The target is a DUF1775 domain-containing protein from an Actinomycetota bacterium.

Target sequence: MKTLQRALVIAGTTTALVAGGIAASLPASAHSIIDLTGETAYAGKTSTMTMEIQHGCMPSQPTNKVVTFFKASFGDIVPLKVKGWTSTTGVRPNGRKYVIWQTTTAPQPFPNPLYLPLRITWPTKAGEYGMPTRQFCVGGGSWFWQTQWHPATADVPSPPIEPLPSVMVLKP

Starting binder sequence: MTDPEIIKKELKPGKIELKVGSIPDEKLRKKLFKILIEAAQELAVELEVIGYNVSFKVDDEKSEIELTWEEEDDDDD

Structure prediction before any mutation:
Amino acid sequence: MKTLQRALVIAGTTTALVAGGIAASLPASAHSIIDLTGETAYAGKTSTMTMEIQHGCMPSQPTNKVVTFFKASFGDIVPLKVKGWTSTTGVRPNGRKYVIWQTTTAPQPFPNPLYLPLRITWPTKAGEYGMPTRQFCVGGGSWFWQTQWHPATADVPSPPIEPLPSVMVLKP
Amino acid sequence: MTDPEIIKKELKPGKIELKVGSIPDEKLRKKLFKILIEAAQELAVELEVIGYNVSFKVDDEKSEIELTWEEEDDDDD
Repeated sequence: MKTLQRALVIAGTTTALVAGGIAASLPASAHSIIDLTGETAYAGKTSTMTMEIQHGCMPSQPTNKVVTFFKASFGDIVPLKVKGWTSTTGVRPNGRKYVIWQTTTAPQPFPNPLYLPLRITWPTKAGEYGMPTRQFCVGGGSWFWQTQWHPATADVPSPPIEPLPSVMVLKP
Repeated sequence: MTDPEIIKKELKPGKIELKVGSIPDEKLRKKLFKILIEAAQELAVELEVIGYNVSFKVDDEKSEIELTWEEEDDDDD
């Protein structure tokens, strides 16, 4: 897998062909991105992060609802105010936590990033923590950003189409 | 909230298909399809928050929605 990625980097023409193909399908590169806003996620500590939804599902399908899931080991999760959106928090039967954001006004225009800030108390055990994120859009578009990163295989490309947003939680 | 053990035992996979492509009046078909999309999105969230993994698919050309749910992977926490 690393050899294939290195071959793509070494073969600039191949990377340009992939980049050309990716450029021709730009809307498919939409991602859910975690920004720690200059802070470090330390185990057991509280800090702010932002879940960024980079754009809508399609030009005619702006974002109107987002759901993010958290492992049960997370402490308090407090969505911060977002103008024109409401938030709801809860706990699933298995102890995992969630935040639902939903617009109260107009949906987020397709080209504009949606920034969803949270105050989070990180798990007490250091490690990598994925936060699967469902994005719903007007008109029925949907993304579920949940696919764990993996090296490419003969049958499965990398990076994933719907990569899982994650954070490395460090020992303080 | 309900007992987590009871909810675990009652989680069963399922599927719903919503199809309005046979409605000949295009204006009515599109209006109903929009309503059904919104309802299906709400249902998907409700299923996800109680512990299901949900697949949500919309086919605009056929005016069809498919919502599938199954038990959540047990390697989470």

All structures and effects on binding here are computed, and none has been tested by experiment.

## Variant 1

Problem: With the starting binder as the baseline, how would G to N at position 51, V to P at position 54 and E to I at position 72 change the interaction?

Solution: They are predicted to weaken it. In a binder loop, N51 gains contact with target P93 and N94, while on strand 2, P54 keeps the backbone hydrogen bond to target R134. Loop residue I72, however, gives up salt bridges to target R92 and R96 and a hydrogen bond to N94. Removing an acid beside two arginines is a plausible cost, though it is not tested alone.

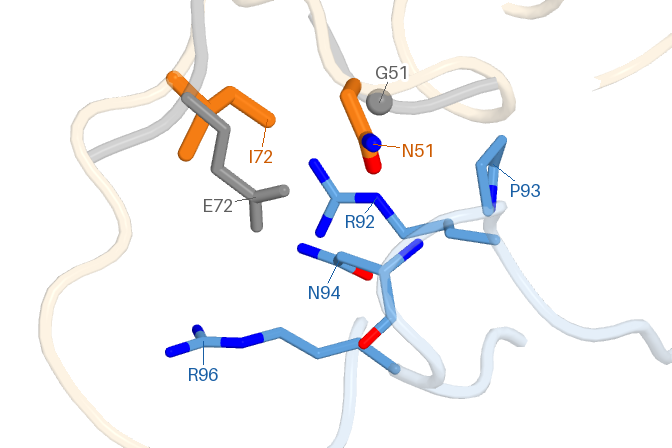
E to I at position 72 and G to N at position 51 near target R92, P93, N94 and R96, with old side chains gray, new ones orange and target residues blue. Each close-up shows one of several predicted models, with close polar atoms joined by dashes; the text goes by what most predictions agree on, which may be fewer bonds.

## Variant 2

Problem: What is the verdict on E to F at position 48, Y to F at position 52 and V to T at position 58?

Solution: Detrimental, by prediction. On binder helix 1, F48 still lies against target F69 and R134 but cannot form the salt bridge to R134. On strand 2, F52 gains a backbone hydrogen bond to target R92, and T58 stays against target G140. No single mutation can be blamed.

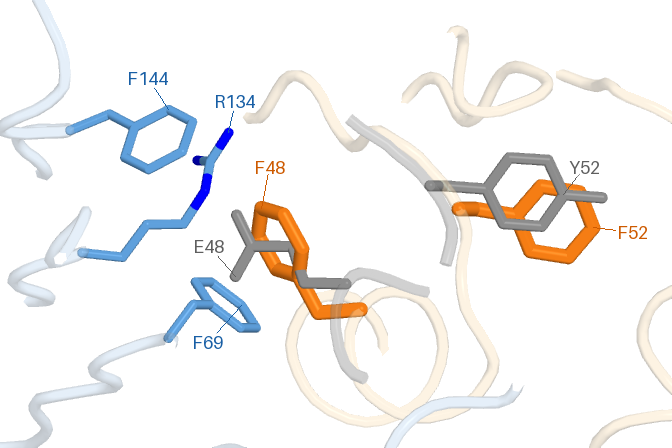
E to F at position 48 and Y to F at position 52, with target F69, R134 and F144.

## Variant 3

Problem: Would a variant with E to D at position 48 bind less well than the baseline?

Solution: Yes, it is expected to bind less well. Binder D48 keeps the salt bridge to target R134 and the contact with F69, but no longer packs along R134. Since the charge is unchanged, side-chain reach probably matters here.

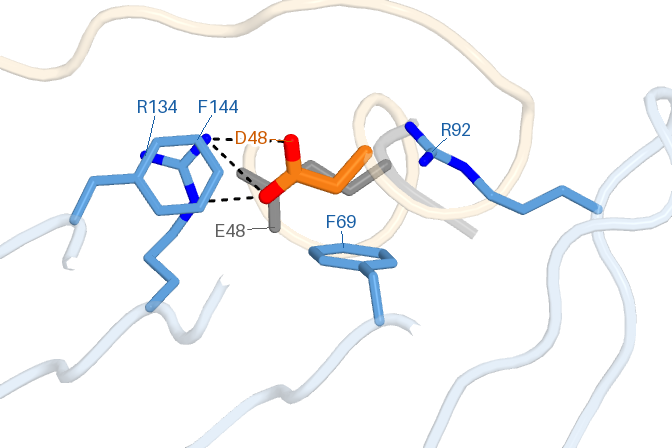
E to D at position 48, with target F69, R92, R134 and F144.

## Variant 4

Problem: How would D to E at position 77 change the interaction?

Solution: It likely wouldn't change it in the model. The binder's last residue trades packing and a hydrogen bond at target A72 for contact with K71, apparently an even exchange.

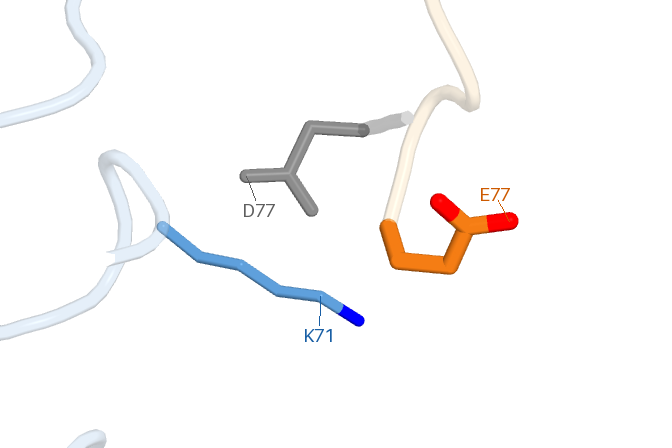
D to E at position 77 near target K71, with the old binder overlaid on the new pose.

## Variant 5

Problem: What is the verdict on E to W at position 48, S to W at position 55 and E to Y at position 72?

Solution: The predicted effect is detrimental. Binder W48 reaches target V67, F69 and F144, while W55 on strand 2 only grazes target R134. The salt bridges from binder positions 48 and 72 disappear, and binder F56 loses its packing against target F136. The added rings apparently fail to repay these losses.

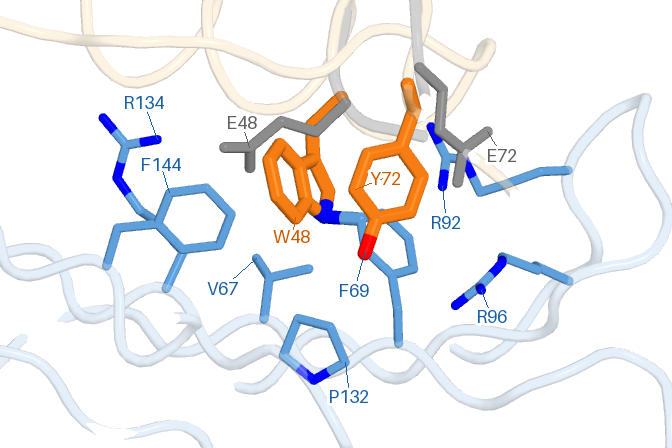
E to W at position 48 and E to Y at position 72, with target V67, F69, R92, R96 and F144.

## Variant 6

Problem: Would a variant with V to W at position 45 and V to Q at position 58 bind less well than the baseline?

Solution: Yes, weaker binding is predicted. On binder helix 1, V45 nestles among target V67, I100 and F136. W45 keeps V67 but otherwise meets F69, P132 to R134 and F144, and the binder docks differently, with Q58 leaving target G140. Tryptophan may be too large for the original niche.

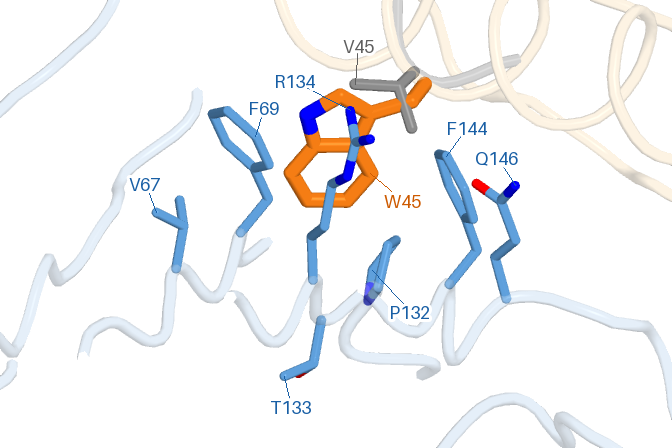
V to W at position 45 near target V67, F69, R134 and F144, with the old binder overlaid on the new pose.

## Variant 7

Problem: How would F to L at position 56 change the interaction?

Solution: It is predicted to weaken it. On binder strand 2, F56 rests on target F136 and G140, a surface that a flat ring probably covers better than leucine. The variant's placement is uncertain, so its contacts cannot be read.

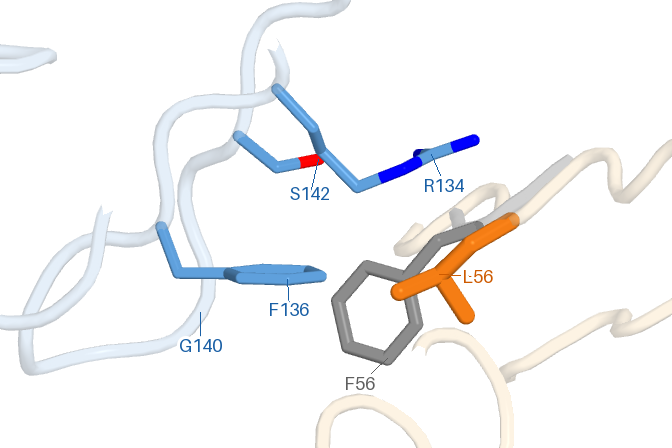
F to L at position 56, with target R134, F136, G140 and S142.

## Variant 8

Problem: What is the verdict on E to F at position 48 with F to I at position 56?

Solution: Detrimental in the model. Binder F48 again forfeits the salt bridge to target R134, while I56 leaves target G140 and only brushes F136. This fits a need for a ring at position 56, though either mutation could contribute.

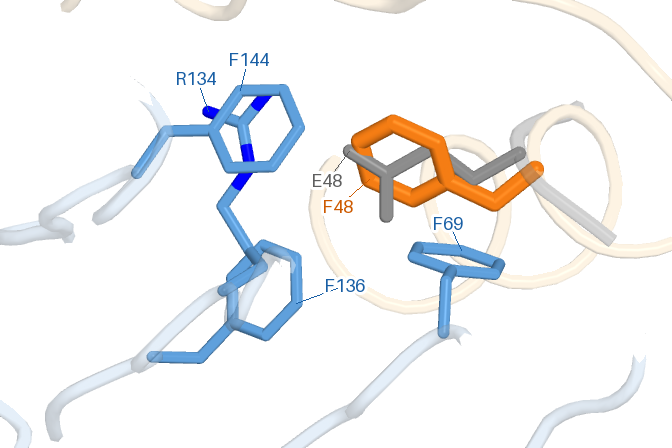
E to F at position 48, with target F69, R134, F136 and F144.

## Variant 9

Problem: Would a variant with E to P at position 42 and D to S at position 60 bind less well than the baseline?

Solution: Yes, it is predicted to bind far less well, and no reliable pose emerges. Binder E42 forms a salt bridge with target K65, whereas loop residue D60 has no lasting contact. Proline removes that charge and may distort helix 1, making it the likelier cause.

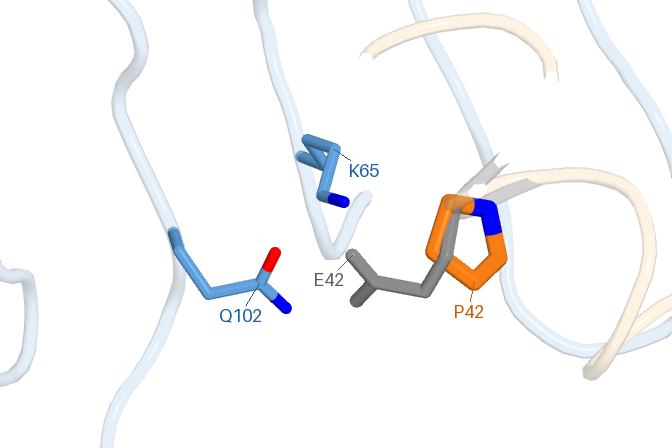
E to P at position 42, with target K65 and Q102.

## Variant 10

Problem: How would D to R at position 77 change the interaction?

Solution: Little change is predicted. Binder R77 leaves target A72, touches F144 and makes a backbone hydrogen bond to R96, but brings its positive charge near R92. Tolerance of either charge suggests that this terminus contributes little.

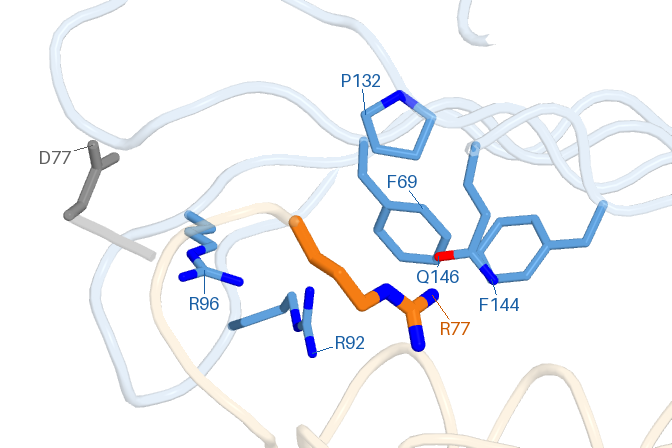
D to R at position 77 near target R92, R96 and F144, with the old binder overlaid on the new pose.

## Variant 11

Problem: What is the verdict on E to D at position 42, V to T at position 45 and E to M at position 48?

Solution: Beneficial, by prediction, and this becomes the baseline. Binder D42 keeps the salt bridge to target K65. T45 hydrogen bonds to that lysine and stays against I100, though it leaves V67 and F136. M48 packs against target F69, R134 and now F144.

The salt bridge to R134 is therefore dispensable in this combination. A long, flexible side chain may fit here better than short aspartate or rigid rings, but the gain belongs to the three mutations together.

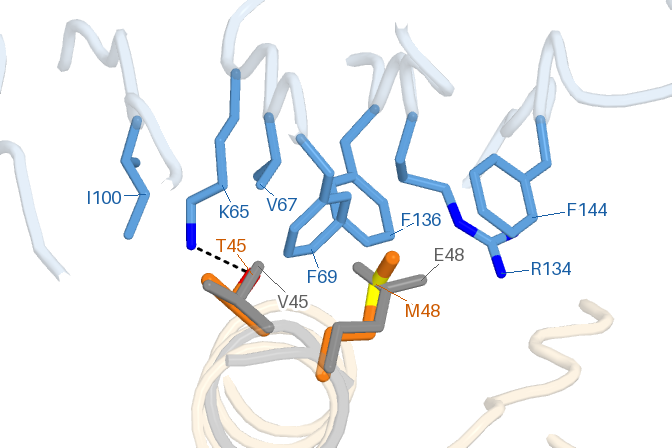
E to M at position 48 and V to T at position 45, with target K65, F69, I100, R134 and F144.

## Variant 12

Problem: Would a variant with D to N at position 60 bind less well than the new baseline?

Solution: No, it is expected to bind better, and it is carried forward. Where D60 has no stable contact, binder N60 hydrogen bonds to the backbone of target G139. Asparagine can donate a hydrogen bond as aspartate cannot, which may explain the gain. Elsewhere, binder T45 packs against target K65, and binder E72 loses its hydrogen bond to target N94.

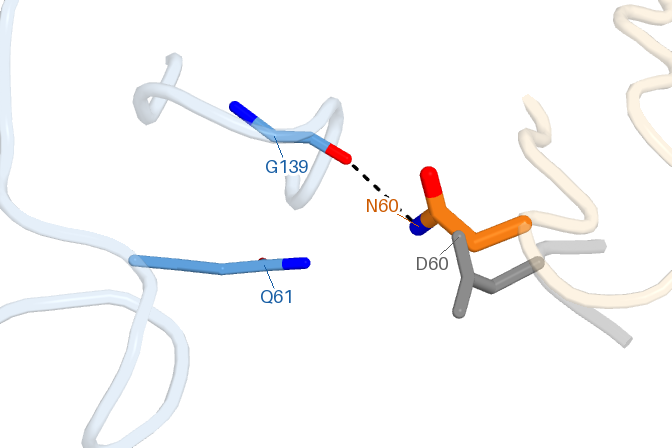
D to N at position 60, with target Q61 and G139.

## Variant 13

Problem: How would V to K at position 49 and F to L at position 56 change the interaction?

Solution: They are predicted to weaken it. On binder helix 1, K49 keeps contact with target Y98 and adds I100, but L56 retains only target F136, losing G140 and S142. Despite some gains elsewhere, binder A44 and T45 also lose packing. Leucine is already unfavorable alone, so the effect of lysine remains unclear.

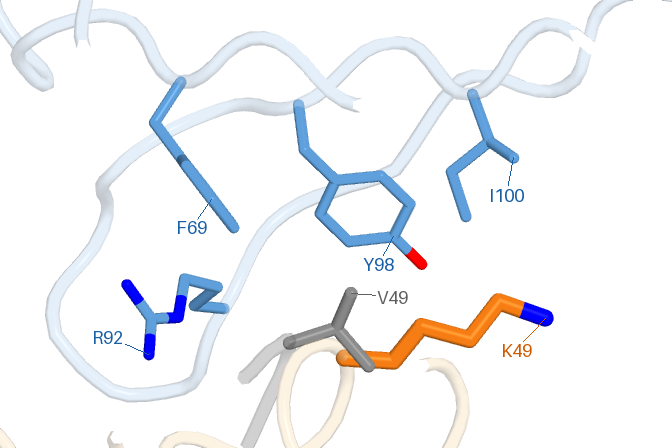
V to K at position 49, with target F69, R92, Y98 and I100.

## Variant 14

Problem: What is the verdict on I to T at position 37, V to E at position 54 and V to T at position 58?

Solution: Strongly detrimental in the model. Binder E54 gains a salt bridge to target R134, and T58 a hydrogen bond to the backbone of target G140. However, T37 on helix 1 loses target G139, binder N60 loses its bond to that glycine, and binder M48 moves from target F144 toward V67 and F136. A looser hold on the glycines may contribute, but the contacts do not clearly explain so large a drop.

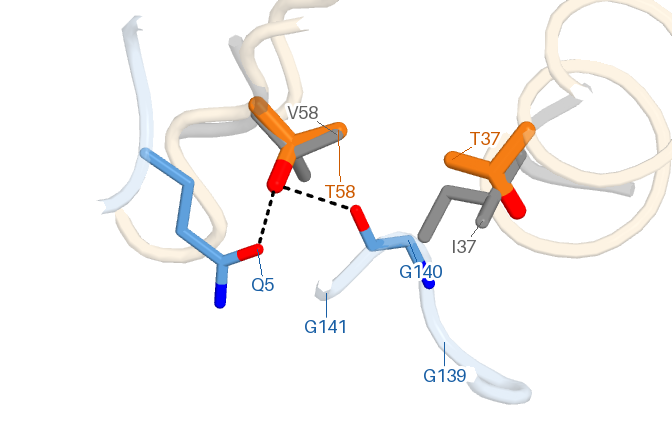
V to T at position 58 and I to T at position 37 near target G139 to G141, with the old binder overlaid on the new pose.

## Variant 15

Problem: Would a variant with E to K at position 38 and F to Y at position 56 bind less well than the baseline?

Solution: No, better binding is predicted, and both mutations join the baseline. Binder Y56 preserves the ring's packing against target F136, G140 and S142 and adds a hydrogen bond to the G140 backbone. Position 38, on helix 1, has no lasting contact before or after. The tyrosine hydroxyl is a plausible source of the gain, but the pose shifts and neither mutation is tested alone.

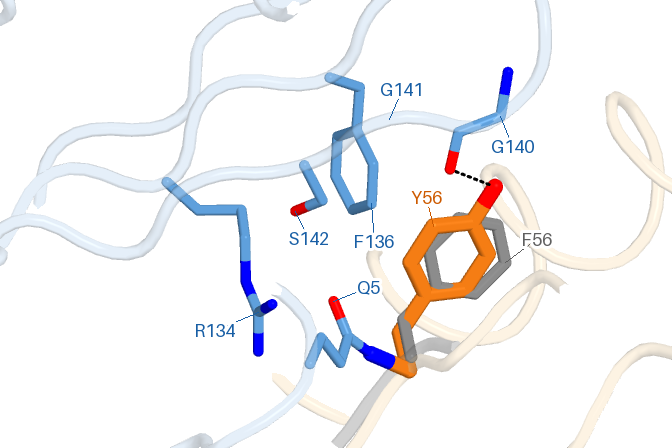
F to Y at position 56, with target R134, F136, G140 and S142.

## Variant 16

Problem: How would I to E at position 35 and T to I at position 68 change the interaction?

Solution: They likely wouldn't change the modeled binding. The pose shifts, but neither binder position, on helix 1 and strand 3 respectively, engages the target consistently.

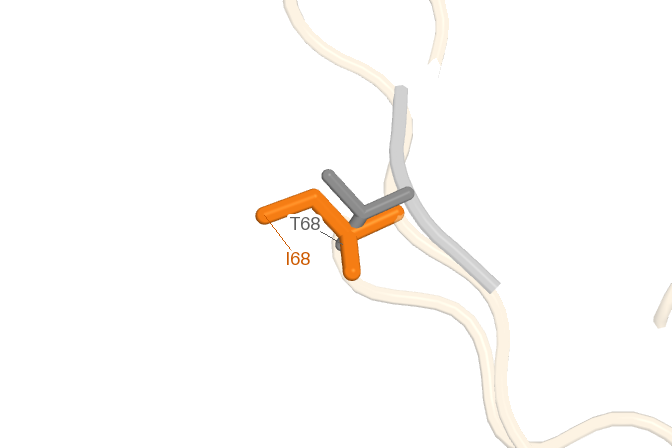
T to I at position 68, with no target residue near enough to draw.

## Variant 17

Problem: What is the verdict on I to E at position 35 with D to N at position 77?

Solution: Neutral, by prediction. In this baseline, binder D77 has no stable target contact, and neither replacement creates one, although the pose moves.

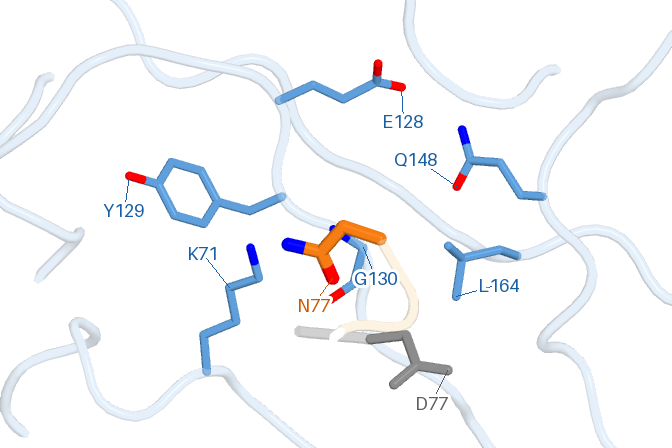
D to N at position 77 near target K71, E128 and Y129, with the old binder overlaid on the new pose.

## Variant 18

Problem: Would a variant with V to L at position 20, T to I at position 68 and D to N at position 77 bind less well than the baseline?

Solution: No, it is expected to bind about as well. The pose shifts again, but binder L20, in a loop, and I68 make no lasting contact, and N77 only skims target K71.

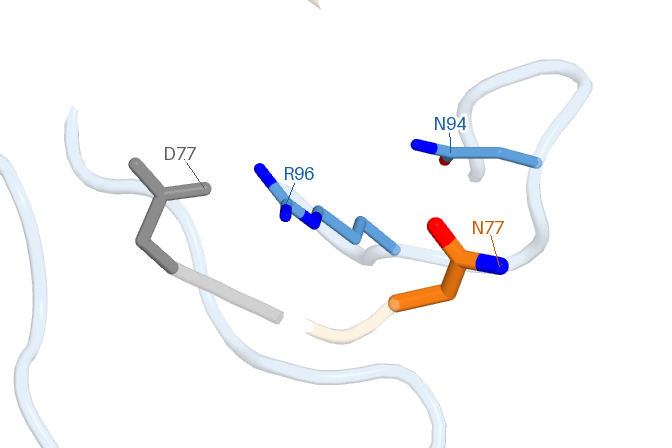
D to N at position 77 near target N94 and R96, with the old binder overlaid on the new pose.

## What the target wants

Variant 15 is the best design, with a confidently modeled interface and predicted binding far better than at the start. It carries binder K38, D42, T45, M48, Y56 and N60.

Final binder sequence: MTDPEIIKKELKPGKIELKVGSIPDEKLRKKLFKILIKAAQDLATELMVIGYNVSYKVDNEKSEIELTWEEEDDDDD

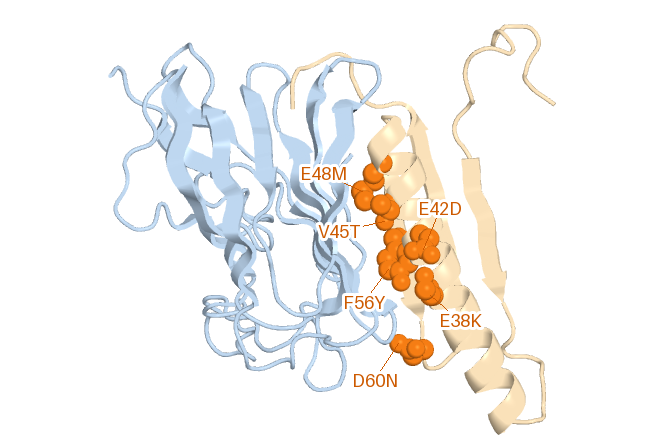
The final complex, with the target pale blue, the binder pale orange and the mutated side chains as orange spheres.

On binder helix 1, the predictions favor an acid at position 42 and a small hydrogen-bonding residue at 45, both facing target K65. They favor a long, flexible side chain at 48, against target F69 and R134. Binder Q41 and A44 cover target F136, and binder V49 meets target Y98.

Around target G139 and G140, they favor an aromatic ring at binder position 56, with tyrosine in the best design, and asparagine at 60 to bond with the target backbone. Nonpolar I37 and V58 complete this patch. Binder V54 anchors strand 2 through a backbone bond to target R134, while acidic E72 and D76 pair with the target's arginines at 92 and 96.

The predictions argue against aspartate at binder position 48 and leucine at 56. From combined mutations, they also caution against proline at 42, large rings at 45 or 48, isoleucine at 56, polar replacements at 37 or 58, and losing the acid at 72. The substitutions tried at 20, 35, 68 and 77 make little predicted difference.